Mutating a minibinder against a DUF3168 domain-containing protein

The target, a DUF3168 domain-containing protein from Bacteroidales: MEHLFNIIQTAIAEGMPGLTLVDEDYGQLQTNEETYPVTFPCVLIGVQGIDWQTITDDYQRGTATIVTKLCIDCYDDTHYTSGTADKVSERIGQFKQLHDIVRLLESDNATPLERTSSRWYSLPGAIKVYESTYECMIDEEPA

The starting design, a 65-residue minibinder: QSPQERLKSLFLRLENMLLAQFARESGVPAEAEGENRMTEADAQPTDASIAEVYRQIQEELRRQQ

Structure prediction before any mutation:
């Protein structure tokens, strides 16, 4: 799992050099305050779970679920003007670019990532979050 | 409803429709949550319905000049 995470993190950081941060999701957005411990724009990468099945005595195979969160500070968009449509298109373009990078990434012990859903929402402080959920099959790495 | 609230609603609709269109091009389910929640019609956008939202935005911006 750590190898796949490093592949994903590196691919995003290299493919989207405008991001200020590409980090593991530790729950940085889960706060009662509008000051989040990240810099924007950023991508947070989370492993939501692996459903392991034993194949042989020493080997397991699982379904890995990975969530990418594109997080953008939209404070300047709180006054809706003729320029707002361009800013909407820009954010959506960044989300599409992130998907194009992440889709079908794989490793020696994991099948290519396939998107299973997307969702989007706002957080306090005019933060917009764009999520995609990916799945792959992953073999347990030998000790 | 204030003029800025009308614009906010229209821009949220535009964003939702473009994101729903993106997700549909890949055949995956997509959801807006909270204040971004969209109508069933906006979840199934066409080029024509997106163009109509753009038209309504331009009309509203013109009214506020």
């Amino acid at each position: 799992m750590e190898h796949l995470f490093n592949i994903i993190q590196t691919a995003i950081a290299e493919g989207m050099p405008g991001l200020t941060l590409v980090d593991e999701d530790y729950g940085q957005l889960q706060t009662n305050e509008e000051t989040y411990p990240v810099t924007f724009p950023c991508v947070l990468i989370g492993v939501q779970g692996i459903d392991w099945q034993t194949i042989t005595d020493d080997y397991q195979r699982g379904t890995a679920t990975i969530v990418t969160k594109l997080c953008i500070d939209c404070y300047d968009d709180t006054h809706y003007t003729s320029g707002t449509a361009d800013k909407v298109s820009e954010r959506i373009g960044q989300f599409k670019q992130l998907h194009d990078i992440v889709r079908l990434l794989e490793s020696d012990n994991a099948t290519p990532l396939e998107r299973t859903s997307s969702r989007w929402y706002s957080l306090p402080g005019a933060i917009k979050v764009y999520e995609s959920t990916y799945e792959c099959m992953i073999d347990e790495e030998p000790a | 409803q204030s003029p800025q609230e009308r614009l906010k609603s229209l821009f949220l609709r535009l964003e939702n429709m473009l994101l729903a269109q993106f997700a549909r091009e890949s055949g995956v389910p997509a959801e807006a949550e909270g204040e971004n929640r969209m109508t069933e019609a906006d979840a199934q956008p066409t080029d024509a319905s997106i163009a109509e939202v753009y038209r309504q935005i331009q009309e509203e911006l013109r009214r506020q000049q």

The target site spanned a loop around Tyr80, a helical face from Thr84 to His99, and strands carrying Arg115 to Ser122, Lys128 and Tyr130. The binder's first helix ran from that loop along the helical face, and a short binder strand paired with the backbone of target Ser118 and Trp120. Below, residues numbered up to 65 are the binder's, and all higher numbers are the target's.

All structures and changes in binding here were predicted by a model, and none was observed experimentally. Each trial was built on and compared with the current lead, meaning the best design so far.

Trial 1. With phenylalanine in place of Leu19 and tyrosine in place of Ala23, computed binding went down sharply. Leu19, on the first helix, had nestled among target Ile92, Phe95, Trp120 and Tyr130, while Ala23 only grazed Arg115. The variant could not be placed reliably on the target, so crowding by the larger rings is only a plausible explanation.

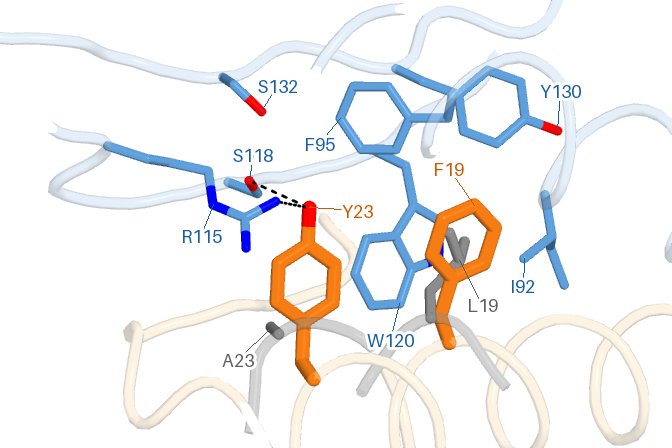
Phenylalanine in place of Leu19 and tyrosine in place of Ala23, with old side chains gray, new ones orange and target residues, including Phe95, Arg115 and Trp120, blue. In every panel, a dashed line is a polar contact in that particular model; the discussion ignores those that don't recur across predictions.

Trial 2. Isoleucine in place of Asn16 and tryptophan in place of Ala23 sent computed binding far down. Asn16 had hydrogen-bonded to target Trp120, which an isoleucine side chain cannot do. No dependable complex emerged. A large ring at position 23 had now featured in two steep losses, suggesting limited room near Arg115, though it was never tested alone.

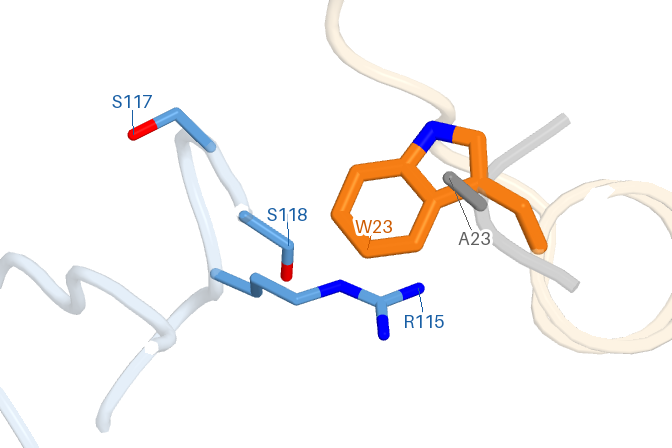
Tryptophan in place of Ala23, beside target Arg115, Ser117 and Ser118.

Trial 3. Phenylalanine went in place of Lys8 and tryptophan in place of Val28, and computed binding dropped steeply. Position 8 lost its hold on target Tyr80, as did Phe11. In the binder's loop, Trp28 touched Arg115 and Ser118 instead of Arg115, Thr116 and Ser117, and neighboring Pro29 lost its backbone hydrogen bond to Ser118. The bulky ring may have disturbed the start of the strand pairing.

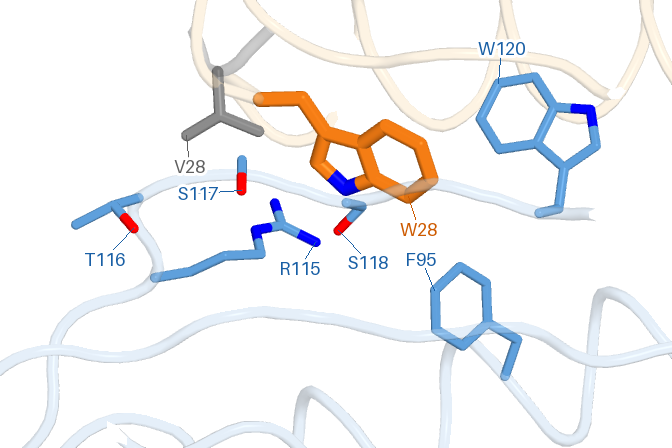
Tryptophan in place of Val28, with target Arg115 through Ser118.

Trial 4. With aspartate in place of Phe22 and glycine in place of Ala32, computed binding went up. Phe22 had lain against target Phe95, Lys96, His99 and Arg115. Aspartate touched less but formed a salt bridge with Lys96, and probably suited this positively charged patch better. Gly32 gave up most of alanine's contact with Trp120, while Glu35 gained a hydrogen bond to Ser122. Both mutations entered the current lead, their separate contributions unknown.

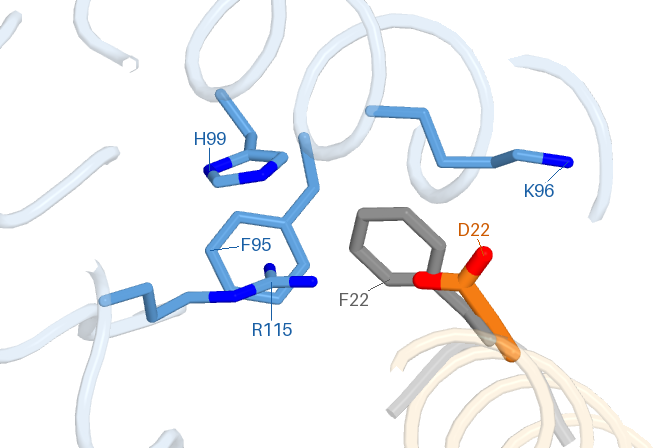
Aspartate in place of Phe22, among target Phe95, Lys96, His99 and Arg115.

Trial 5. Arginine in place of Glu15, together with aspartate in place of Glu33, brought computed binding down heavily. Glu15 had formed salt bridges with target Arg91 and Lys128 and a hydrogen bond with Tyr130, while Glu33 paired with Arg119. The variant's position was too uncertain to read contacts from, but a positive charge between two basic residues would be expected to repel them.

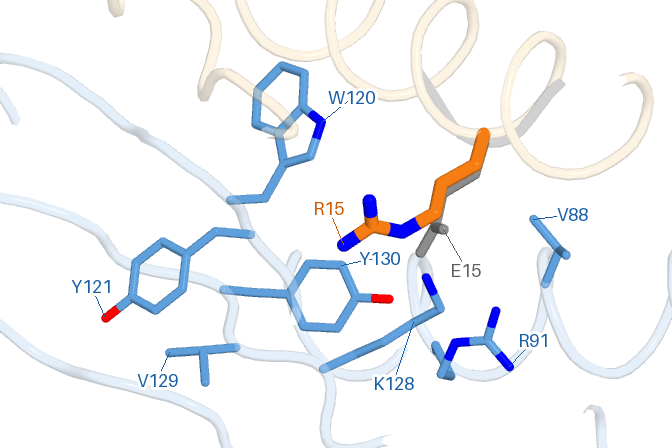
Arginine in place of Glu15, laid onto the earlier design's pose near target Arg91, Lys128 and Tyr130.

Trial 6. With asparagine in place of both Phe11 and Glu33, computed binding went down. The Phe11 ring had spanned target Tyr80, Thr84 and Ala85. Asn11 reached only Thr84, with a hydrogen bond, and Gln4 and Leu7 also let go of Tyr80. Asn33 kept its backbone bond to Trp120 but traded the Arg119 salt bridge for a hydrogen bond. New contacts elsewhere apparently did not make up the difference.

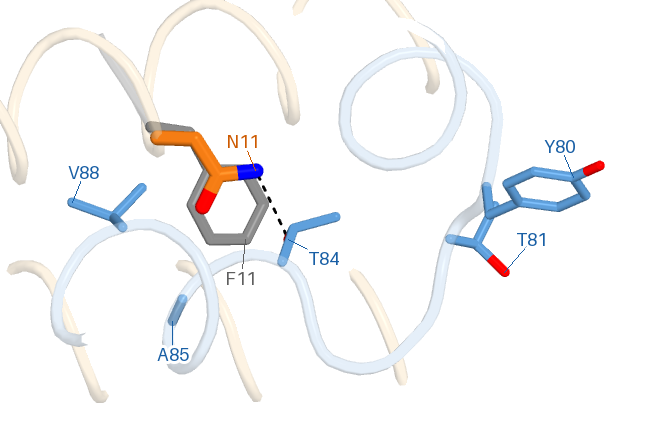
Asparagine in place of Phe11, near target Tyr80, Thr84 and Ala85.

Trial 7. Phenylalanine in place of Leu12 and glutamine in place of Leu19 produced a large fall in computed binding. Leu12 had only brushed target Lys128, whereas Leu19 occupied the hydrophobic patch around Phe95 and Trp120. No reliable bound arrangement was found. Burying a polar amide there is a likely cost, although the new ring at position 12 may have contributed.

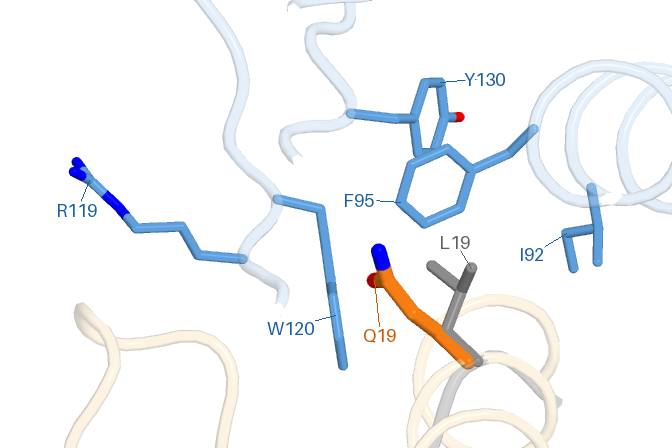
Glutamine in place of Leu19, laid onto the earlier design's pose among target Ile92, Phe95, Trp120 and Tyr130.

Trial 8. Arginine in place of Gln4 and glutamate in place of Pro29 left computed binding essentially unchanged. Arg4 still leaned on target Tyr80, with its hydrogen bond moving from that residue's backbone to the backbone of Thr78. Glu29 preserved the main-chain bond to Ser118. Much the same interactions survived, and the current lead was kept.

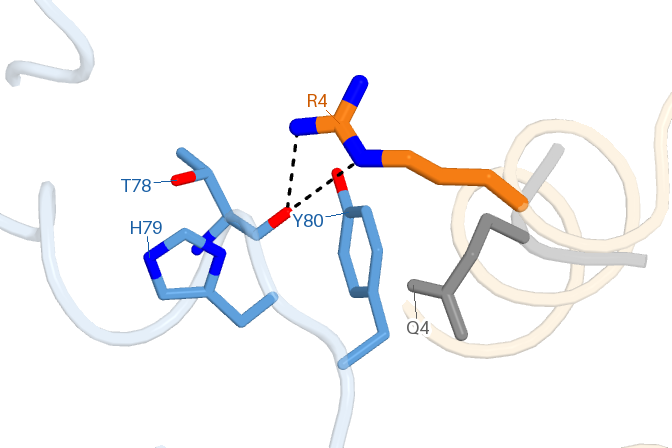
Arginine in place of Gln4, by target Thr78, His79 and Tyr80.

Trial 9. When arginine went in place of Leu7 and alanine in place of Asp22, computed binding declined. Arg7 stayed against target Tyr80 and hydrogen-bonded to its backbone, but Gln4 lost those same interactions. Ala22 had no lasting contact with the target, so the Lys96 salt bridge was seemingly lost for little in return.

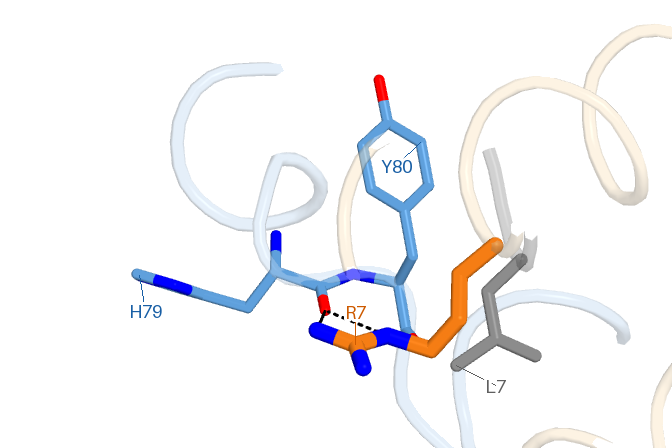
Arginine in place of Leu7, next to target His79 and Tyr80.

Trial 10. Phenylalanine in place of Leu7 and valine in place of Phe11 took computed binding down. Phe7 touched target Tyr80 and Thr84, but Val11 retained only Thr84. Lys8 also left Tyr80, and Gln4 lost its hydrogen bond there. A ring one helical turn earlier did not appear to replace the one at position 11.

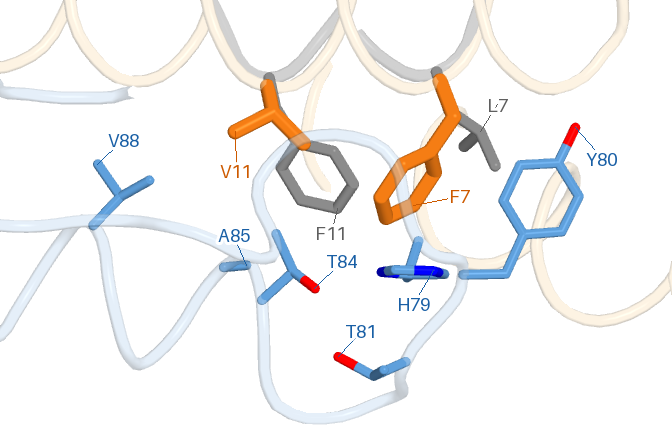
Valine in place of Phe11 and phenylalanine in place of Leu7, with target Tyr80, Thr84 and Ala85.

Trial 11. With glutamine in place of Ser26 and aspartate in place of Val28, computed binding went down. Asp28 replaced valine's packing against target Arg115 with a salt bridge, but position 26 lost its hydrogen bond to that arginine, and Glu35 came away from Ser122. An added charge pair evidently did not guarantee a net gain.

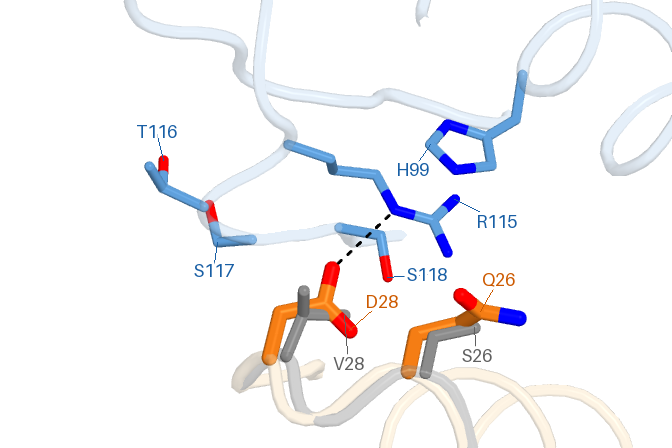
Aspartate in place of Val28 and glutamine in place of Ser26, near target His99 and Arg115.

Trial 12. Tyrosine went in place of Phe11 and isoleucine in place of Val28, and computed binding rose. Tyr11 kept the ring's contacts and added a hydrogen bond to the backbone of target Thr81, although Gln4 lost its bond to Tyr80. Ile28 covered Arg115, Thr116 and Ser117, where valine had by then touched only Arg115. Either small extension could have helped, and both were carried into the current lead.

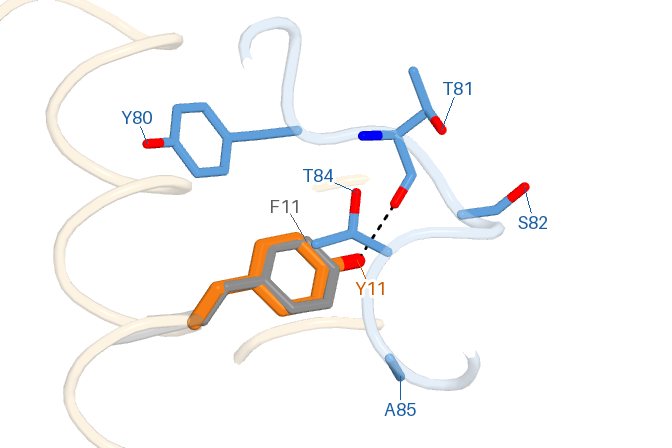
Tyrosine in place of Phe11, with target Tyr80, Thr81, Thr84 and Ala85.

Trial 13. Serine in place of Asn16 and histidine in place of Ala30 drove computed binding far down. Both positions still touched target Trp120, and Ser16 even kept a hydrogen bond to it. Glu15 lost its packing against Lys128, while Glu33 gained some against Tyr121. These modest shifts did not explain so large a loss.

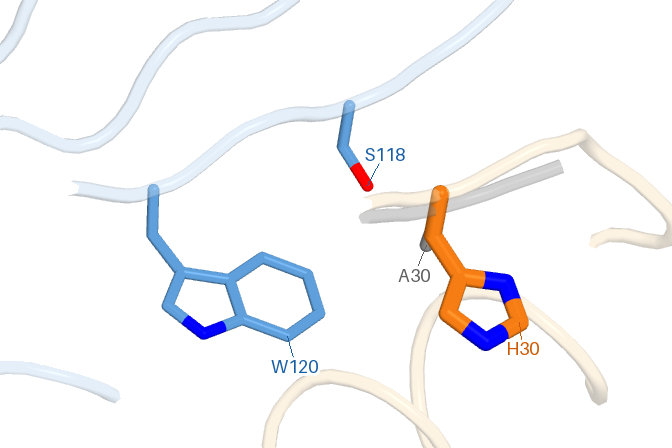
Histidine in place of Ala30, beside target Ser118 and Trp120.

Trial 14. With leucine in place of Ile28 and valine in place of Glu31, computed binding fell. Leu28 reached the same target residues as isoleucine, and Val31 kept the backbone bonds to Ser118 and Trp120 while adding contact with Arg119. Apart from Pro29 slipping off Ser117, the contacts offered little explanation.

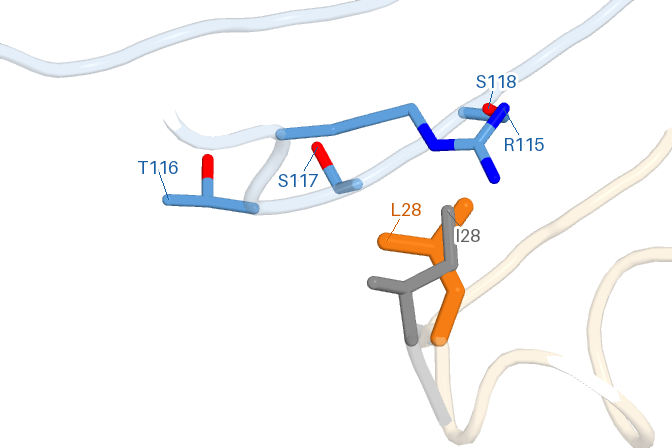
Leucine in place of Ile28, along target Arg115 through Ser118.

Trial 15. Glutamate in place of Tyr11 and phenylalanine in place of Ala20 lowered computed binding. Glu11 hydrogen-bonded to target Thr84 and touched Val88 but gave up Tyr80, Thr81 and Ala85. Leu7 and Lys8 lost Tyr80 too. Position 20 only skimmed Trp120 before and after, making the missing ring at position 11 the likelier cause.

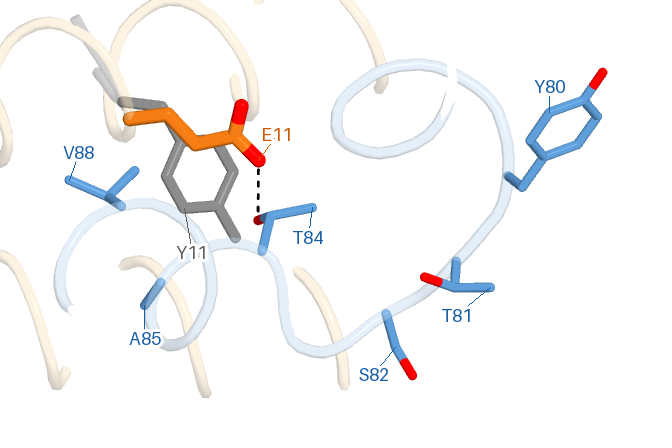
Glutamate in place of Tyr11, near target Tyr80, Thr81, Thr84 and Val88.

Trial 16. With arginine in place of Leu7 and leucine in place of Pro29, computed binding went down. Unlike leucine, Arg7 scarcely reached target Tyr80 this time. Leu29 added a backbone bond to Thr116 but lost proline's contact with Ser117, and Glu15 no longer rested against Lys128. The lost packing may have outweighed the new bond.

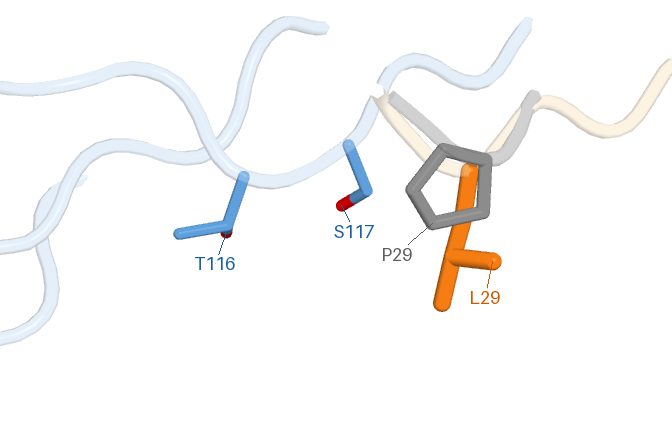
Leucine in place of Pro29, by target Thr116 and Ser117.

Trial 17. Glutamine went in place of Glu15 and proline in place of Glu31, and computed binding plunged. There was no trustworthy complex to inspect, but chemistry made both mutations suspect. Glutamine lacks the charge behind the salt bridges to target Arg91 and Lys128. Proline lacks a backbone amide hydrogen, and Glu31 had used its backbone to pair with Ser118 and Trp120.

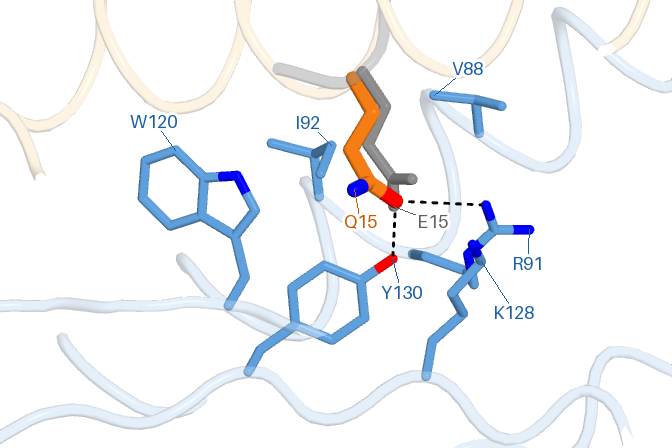
Glutamine in place of Glu15, among target Arg91, Lys128 and Tyr130.

Trial 18. Phenylalanine in place of Asp22 and valine in place of Ile28 restored two starting residues, and computed binding went down sharply. In the current lead, Asp22 touched target Lys96 and made its salt bridge with Arg115. Phe22 regained its broad packing but lost that charge pair, while Val28 touched the same residues as isoleucine. This pointed toward position 22 without isolating it.

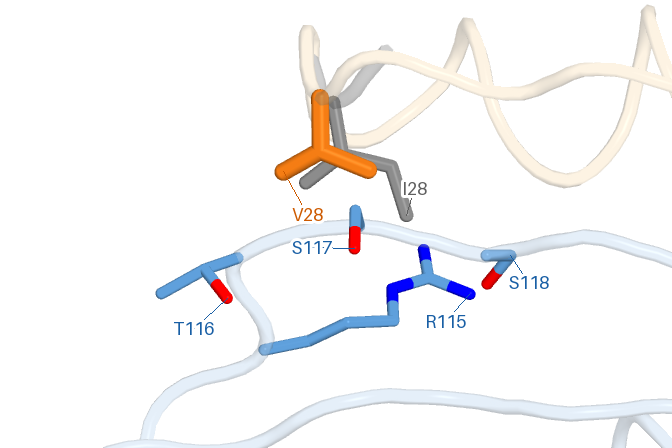
Valine in place of Ile28, with target Arg115, Thr116 and Ser117.

The best design overall came from trial 12: QSPQERLKSLYLRLENMLLAQDARESGIPAEGEGENRMTEADAQPTDASIAEVYRQIQEELRRQQ

It carried tyrosine in place of Phe11, aspartate in place of Phe22, isoleucine in place of Val28 and glycine in place of Ala32. Its computed binding was far above that of the starting design, and its interface was predicted with confidence.

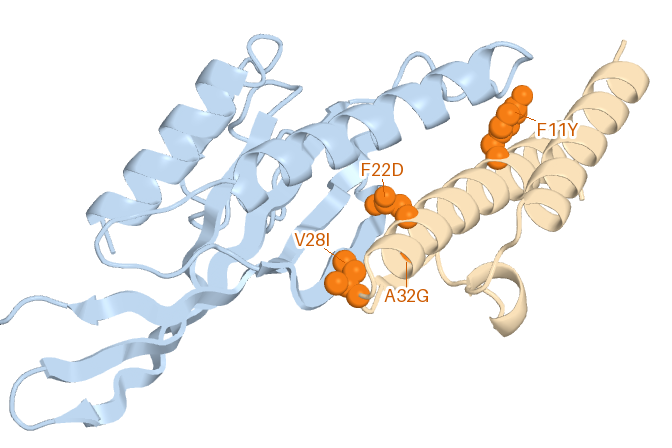
The whole final complex, with the target pale blue, the binder pale orange and side chains that differ from the start as orange spheres.

Because mutations always came in pairs, the preferences of single positions are inferences. Along the binder's first helix, the predictions favored an aromatic ring at 11 against target Tyr80, Thr84 and Ala85, preferably a tyrosine that also bonds to Thr81, with leucine at 7 alongside. They favored glutamate at 15 between Arg91 and Lys128, leucine at 19 in the patch formed by Ile92, Phe95, Trp120 and Tyr130, and aspartate at 22 near Lys96 and Arg115. Asn16 and Ser26 supplied hydrogen bonds to Trp120 and Arg115.

Beyond the helix, the predictions favored isoleucine at 28, small residues at 30 and 32, backbone pairing from 29, 31 and 33 to target Ser118 and Trp120, and glutamate at 33 facing Arg119. They argued against losing the ring at 11 or the negative charges at 15 and 22, against an aromatic or polar residue at 19, against bulky rings at 23 or 28, and against proline at 31 in the pairing strand.